# A helical minibinder against a Poribacteria DUF4878 protein

The target is a DUF4878 domain-containing protein from a Poribacteria bacterium.

Target sequence: MKPRYAILTILLLVACLNRNTPQAVTEDFIYNYYKLANQEAALQLTSGLATEMLEAEIGRLQEVRAPGDPAPEMPKMEYKQTGKETSSEVENVTHVLFNYQLTIKNRGGKTTHTRKVVITTENIDGQWKVVNFDEY

Starting 68-residue minibinder: QSIAERERRIEERYKERLKQLFEEYRRALANASSSDGDSPFSASEAWFAIRESLRELDRELRRLLREQ

The two are predicted to dock like this:
């Protein structure tokens, strides 16, 4: 095998492991926040308005939860990316927006709910962060 | 009324709703543990309601701030 093919293969593998991209950050956010109901882990992926929203959410939950309450029991959630939009300003990609369909299955009632989620990422000081997320 | 006062009233209303929903969540978990889990309201349904209330609160606060 020629050495330049080995170098290209290694570069491709490193690129697949790179979690500092709009796509990877968004995937990590939707998994932690929606699938795992882990606001603290999701918070680490955020900046801006999304951070303010999650900090407020965490605080509100702390005011009403009792010590020793068990971890959240989330309904079964499935999600699929339905779109991606890139916004550029002055020759640089500044924002990447992802659309998702969230399917929520209530195990007790066998009820299905569908939501649309829009997740917005921005590069802040070399780090991609979720800066906003909306449901509708 | 000031924006800050309106914001505080919205947050107080949802705080009371969240307290109620967490009581239902705890009750549902207790029923499941005791094997008397014939409760019509499961823990996952309670948590879904909590989540929906948090999203509704966020939307109301965003709406209020846009009026500025």
């Amino acid at each position: 095998m020629k050495p330049r093919y080995a170098i290209l293969t290694i570069l491709l593998l490193v690129a697949c492991l790179n979690r500092n991209t709009p796509q990877a950050v968004t995937e990590d956010f939707i998994y932690n926040y929606y699938k795992l109901a882990n606001q603290e882990a999701a918070l680490q992926l955020t900046s801006g308005l999304a951070t303010e929203m999650l900090e407020a959410e965490i605080g509100r939950l702390q005011e009403v939860r009792a010590p020793g309450d068990p971890a959240p029991e989330m309904p079964k959630m499935e999600y699929k990316q339905t779109g991606k939009e890139t916004s550029s300003e002055v020759e640089n990609v500044t924002h990447v927006l992802f659309n998702y369909q969230l399917t929520i299955k209530n195990r007790g009632g066998k009820t299905t709910h569908t939501r649309k989620v829009v997740i917005t990422t921005e590069n802040i000081d070399g780090q991609w962060k979720v800066v906003n997320f909306d449901e509708y | 009324q000031s924006i800050a006062e309106r914001e505080r009233r919205i947050e107080e209303r949802y705080k009371e709703r969240l307290k109620q929903l967490f009581e239902e969540y705890r009750r549902a978990l207790a029923n499941a543990s005791s094997s008397d889990g014939d409760s019509p309201f499961s823990a996952s349904e309670a948590w879904f309601a909590i989540r929906e209330s948090l999203r509704e609160l966020d939307r109301e606060l965003r709406r209020l701030l846009r009026e500025q």

Every structure and binding outcome here comes from computation, not measurement.

The binder lays two helices against the target. On the first, Leu18, Lys19 and Phe22 gather around target Val64, while Glu11, Lys15 and Arg26 form salt bridges with target Arg60, Glu63 and Asp69. On the second, Trp47 rests on target Pro72 and Met74, Phe48 meets target Ile104 and His113, and several arginines pair with the target's acidic side chains.

## S44N

Binder Ser44, early in the second helix, rests on target Pro75. With asparagine there, predicted binding is weaker. Asn44 adds a hydrogen bond to the backbone of target Lys76, but binder Tyr25 and Arg62 lose hydrogen bonds, which may outweigh the gain.

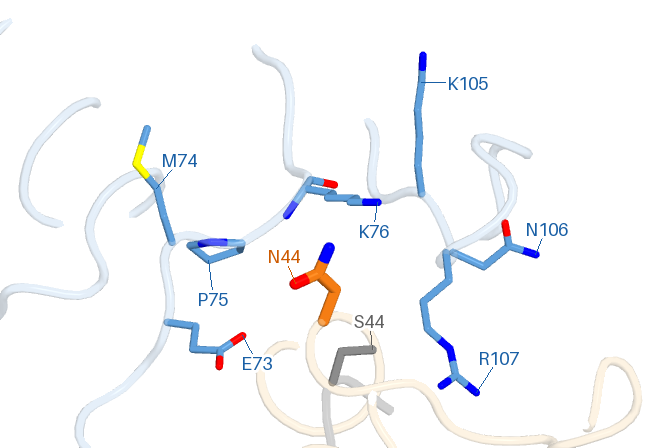
S44N near target Pro75 and Lys76, with the old side chain gray, the new one orange and target residues blue. Dashes in these pictures mark polar contacts in a single prediction; the text goes by what most predictions agree on, which may be fewer bonds.

## K15P, K19L, A43M and E45R

Binder Lys15 pairs with target Glu63, while Lys19, Ala43 and Glu45 meet target Val64, Glu73 (faintly) and Asn106. Predicted affinity decreases sharply, and no reliable binding arrangement emerges. Proline may be responsible, since it removes a salt bridge and disrupts helices, but its effect is not isolated.

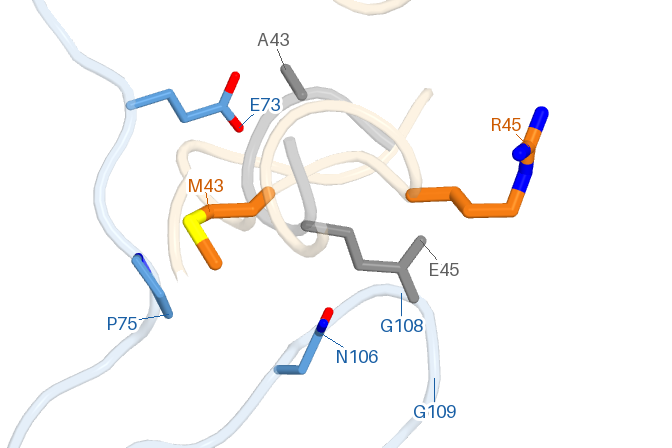
E45R and A43M overlaid on the current lead's pose, near target Glu73 and Asn106.

## L18F, F48K, D58K and L61Q

Binder Leu18, Phe48 and Asp58 lie against target Val64, Ile104 and Met53, and binder Leu61 grazes target Arg60. The combination is expected to hurt badly. The candidate cannot be placed with confidence, perhaps partly because lysine brings charge to the nonpolar surface of target Ile104.

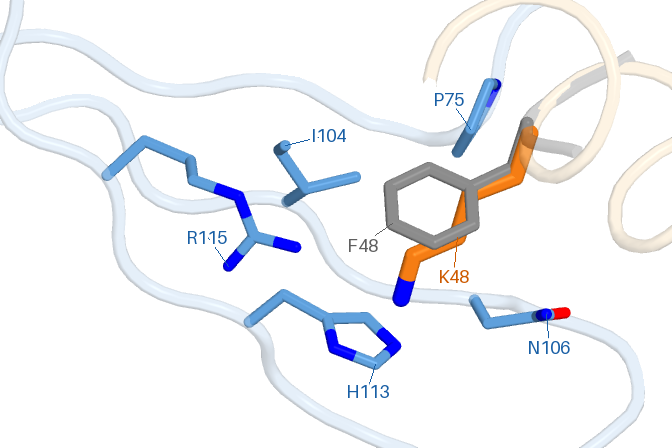
F48K overlaid on the current lead's pose, near target Ile104, His113 and Arg115.

## S44E

Binder Ser44, against target Pro75, now becomes glutamate. Predicted binding is essentially unchanged. The longer side chain reaches target Met74 and Asn106 and hydrogen-bonds to the backbone of target Arg107, without evident benefit. The starting design remains the current lead.

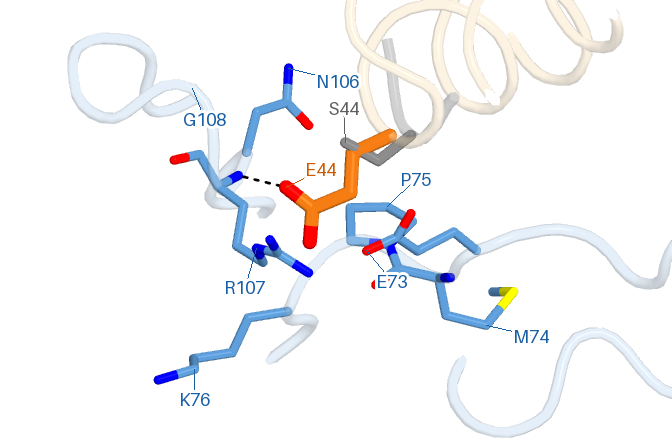
S44E beside target Met74, Pro75, Asn106 and Arg107.

## L57N

Binder Leu57 leans on target Arg60. Predicted affinity increases with asparagine, and this candidate becomes the current lead. Asn57 keeps the contact, binder Leu18 also reaches target Arg60, and binder Ser44 bonds to the backbone of target Arg107. A polar amide may suit the charged neighbor better than leucine does.

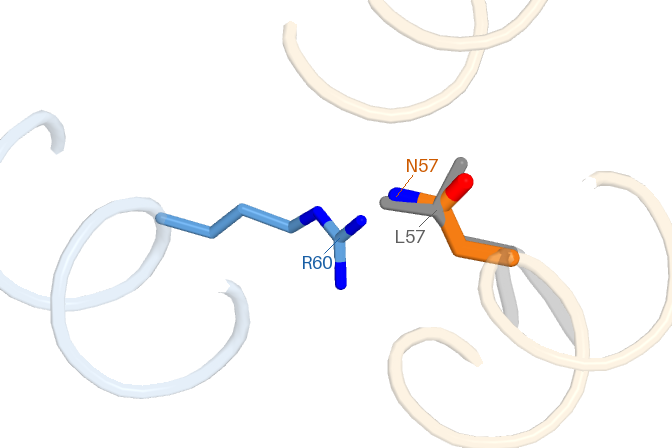
L57N beside target Arg60.

## K19I, S44E, R51Q and D58N

Binder Lys19 touches target Val64, and Ser44 touches target Glu73, Pro75 and Arg107. Binder Arg51 pairs with target Glu135 but lies near target Arg115, while binder Asp58 rests on target Met53 near target Asp134. Predicted binding is improved, and all four mutations join L57N in the current lead.

Ile19 stays on target Val64, and Glu44 keeps the backbone bond to target Arg107. Gln51 hydrogen-bonds to target Gln39, and Asn58 to target Glu57, Arg60 and the Met53 backbone. Exchanging like-charge repulsion for hydrogen bonds at binder positions 51 and 58 is a plausible explanation, although no single mutation can be credited.

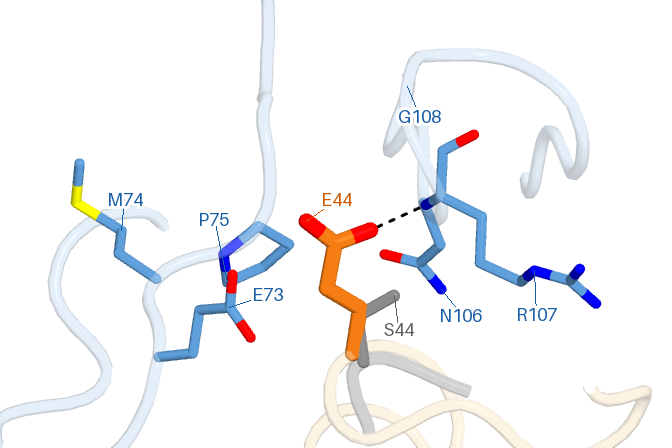
S44E among target Glu73, Asn106 and Arg107.

## S39T, E45Q, I50M and Q51R

The backbone of binder Ser39 bonds to target Arg107, and Glu45 bonds to target Asn106, Thr111 and His113. Binder Ile50 brushes target Leu61, and Gln51 bonds to target Gln39. Predicted binding is much weaker. Thr39, Gln45 and Met50 make no lasting contact, while Arg51 moves to target Tyr33 and Tyr34. The lost hydrogen bonds probably contribute.

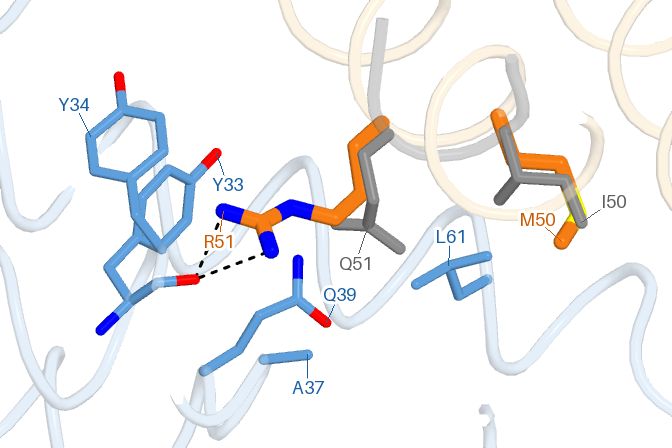
Q51R and I50M near target Tyr33, Tyr34, Gln39 and Leu61.

## L29V

Binder Leu29 sits on target Pro70. Valine leaves predicted binding about the same and is not carried forward. It still touches the proline, now joined by binder Tyr25, so a smaller nonpolar group seems sufficient.

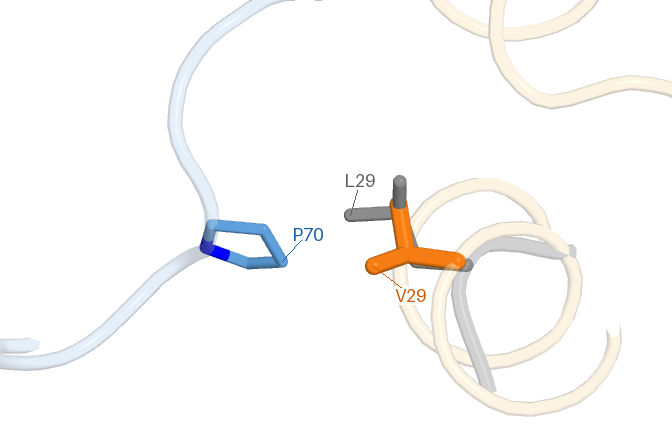
L29V beside target Pro70.

## L18I, F22M, R26G and E44A

Binder Leu18 and Phe22 flank target Val64, Arg26 pairs with target Asp69, and Glu44 bonds to the backbone of target Arg107. These mutations are predicted to impair binding severely, leaving no dependable model of the complex. Reshaped nonpolar packing, lost polar contacts and a helix-loosening glycine could all contribute.

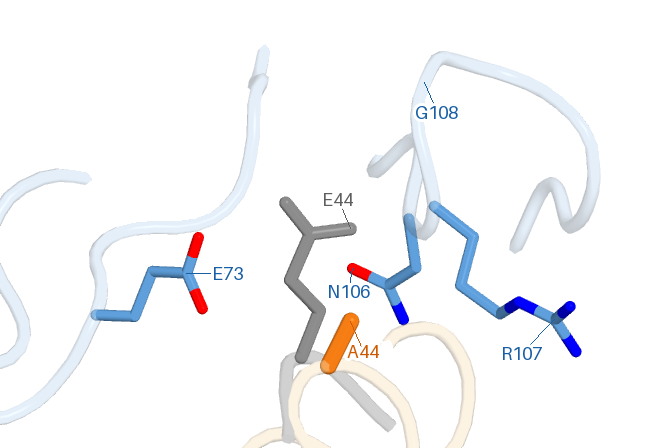
E44A overlaid on the current lead's pose, near target Glu73, Asn106 and Arg107.

## S42E, A43L, F48L and R62F

Binder Ser42 touches target Arg107, Ala43 has no regular partner, and Phe48 covers target Ile104, His113 and Arg115. Binder Arg62 engages target Met53, Asn132 and Asp134. Predicted affinity decreases greatly.

Glu42 loses contact, and Leu43 only skims target Glu73. Leu48 meets target Pro75 and Ile104 but leaves His113 and Arg115. Phe62 lies on target Leu49 and Met53, and this new packing apparently cannot offset the combined losses.

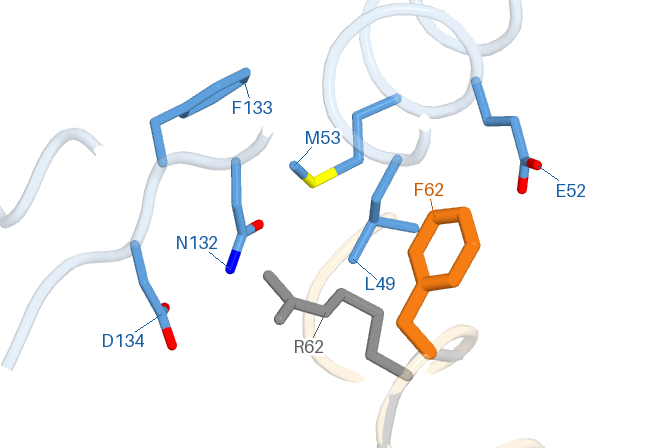
R62F near target Leu49, Met53, Asn132 and Asp134.

## W47S

Binder Trp47 lies against target Pro72. With serine, predicted binding is greatly reduced. Ser47 still touches the proline and even bonds to the backbone of target Glu73, suggesting that a hydrogen bond cannot replace the broad ring surface of tryptophan.

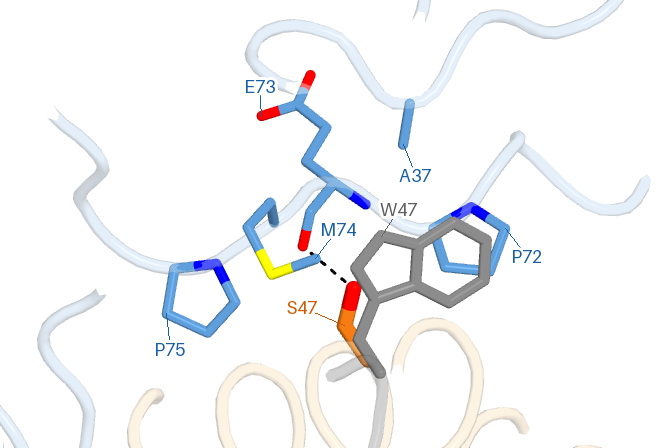
W47S beside target Pro72 and Glu73.

## E11D, Y25K, L54T and N58S

Binder Glu11, Leu54 and Asn58 all contact target Arg60, and binder Tyr25 rests on target Pro72. This set is expected to hurt substantially, and the binder's position becomes uncertain. Shorter side chains may no longer reach around target Arg60, while lysine removes an aromatic contact.

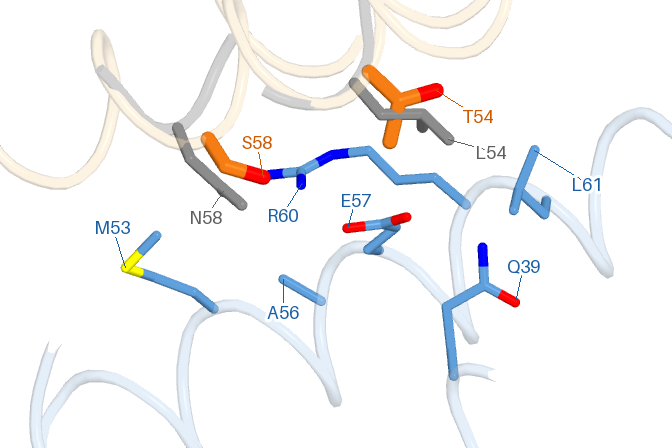
N58S and L54T overlaid on the current lead's pose, near target Met53, Glu57 and Arg60.

## S42D, E45N, F48Q and L54N

Binder Ser42 and Glu45 touch target Arg107 and Asn106, while Phe48 and Leu54 cover target Ile104 and Leu61. Predicted binding is far weaker, with no convincing placement. Polar amides at binder positions 48 and 54 probably serve those nonpolar patches poorly.

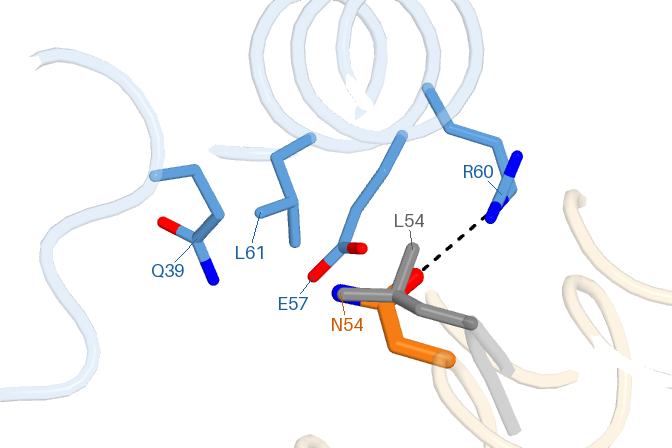
L54N overlaid on the current lead's pose, near target Glu57, Arg60 and Leu61.

## Y14H

Binder Tyr14, on the first helix, has no persistent target contact. Histidine is predicted to impair binding greatly. It finds no partner either, although binder Glu45, Leu54 and Asn58 lose some interactions. Direct contacts do not explain this result; the tyrosine may support the binder's own fold.

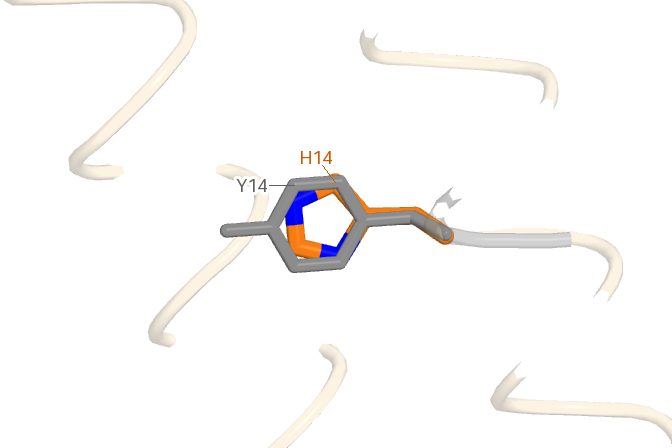
Y14H, with no target residue close enough to draw.

## E11K, P40K, E44Q and R55G

Binder Glu11 and Arg55 form salt bridges with target Arg60 and Glu135. Binder Pro40 grazes target Arg107, whose backbone bonds to binder Glu44. Predicted affinity decreases steeply, and no trustworthy complex results. Likely causes include reversing the charge opposite target Arg60 and placing glycine within a helix.

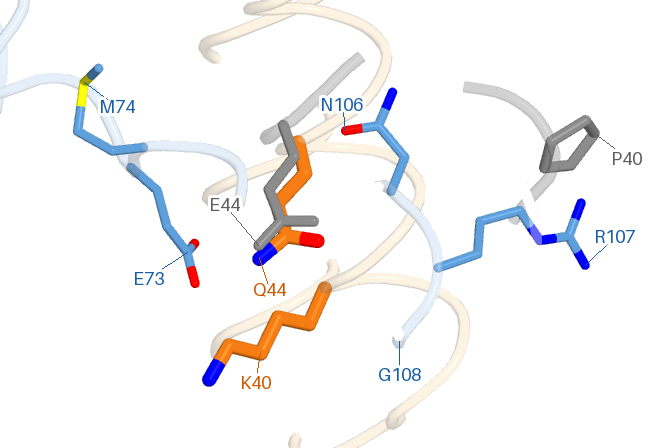
E44Q and P40K overlaid on the current lead's pose, near target Glu73 and Arg107.

## F22V, F48Y, Q51E and L61V

Binder Phe22 spans target Leu61, Val64 and Arg65, and Phe48 spans target Ile104, His113 and Arg115. Binder Gln51 bonds to target Gln39, while binder Leu61 brushes target Arg60. Predicted binding is sharply reduced. Val22 retains only target Val64 and Tyr48 only target Ile104; Glu51 loses the hydrogen bond and Val61 loses contact. The thinner interface probably explains the decline.

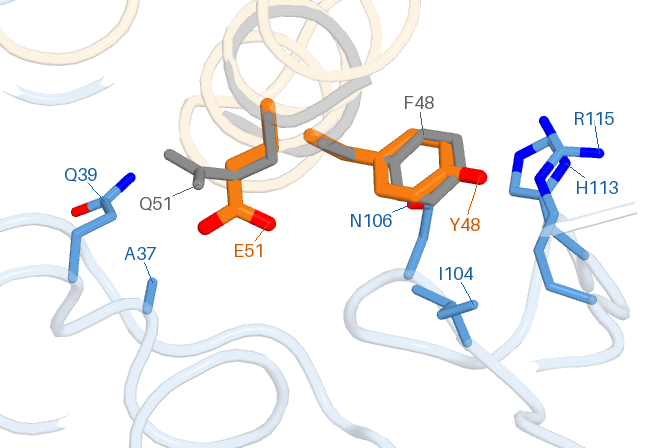
F48Y and Q51E near target Ala37, Gln39, Ile104 and His113.

## A49Q

Binder Ala49 has no stable partner on the target. With glutamine, predicted affinity hardly moves, and the current lead stands. Gln49 just reaches target His113 while binder Glu45 loses some contacts, suggesting a tolerant position at the rim.

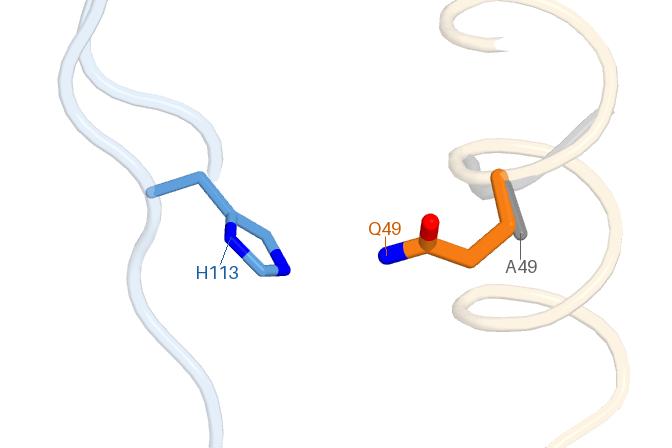
A49Q beside target His113.

## What the target wants

The best design carries K19I, S44E, R51Q, L57N and D58N, and its predicted binding is far stronger than that of the starting design.

Final sequence: QSIAERERRIEERYKERLIQLFEEYRRALANASSSDGDSPFSAEEAWFAIQESLRENNRELRRLLREQ

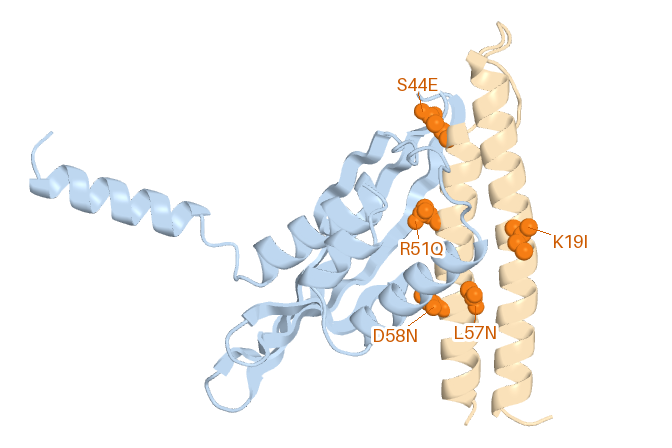
The final complex, with the target pale blue, the binder pale orange and side chains that differ from the start as orange spheres.

The predictions favor large nonpolar side chains on both binder helices. Trp47, against target Pro72, has the clearest support. Phe48 on target Ile104, Leu54 on target Leu61, and Leu18 and Phe22 around target Val64 also appear important, although they change only alongside other positions. Binder Tyr14 is worth keeping despite its lack of direct contact.

Around this packing, the favored design places neutral amides at binder positions 51, 57 and 58, facing target Gln39 and the Met53 to Arg60 stretch. It keeps complementary charges, with binder Glu11, Arg55 and Arg62 opposite target Arg60, Glu135 and Asp134, and uses binder Glu45 for hydrogen bonds. Binder positions 29 and 49 allow some variation, while position 44 tolerates serine or glutamate better than asparagine.

The predictions argue against shrinking the aromatic residues and, less directly, against making nonpolar contacts polar or putting proline or glycine in the helices. An added hydrogen bond alone does not assure stronger predicted binding.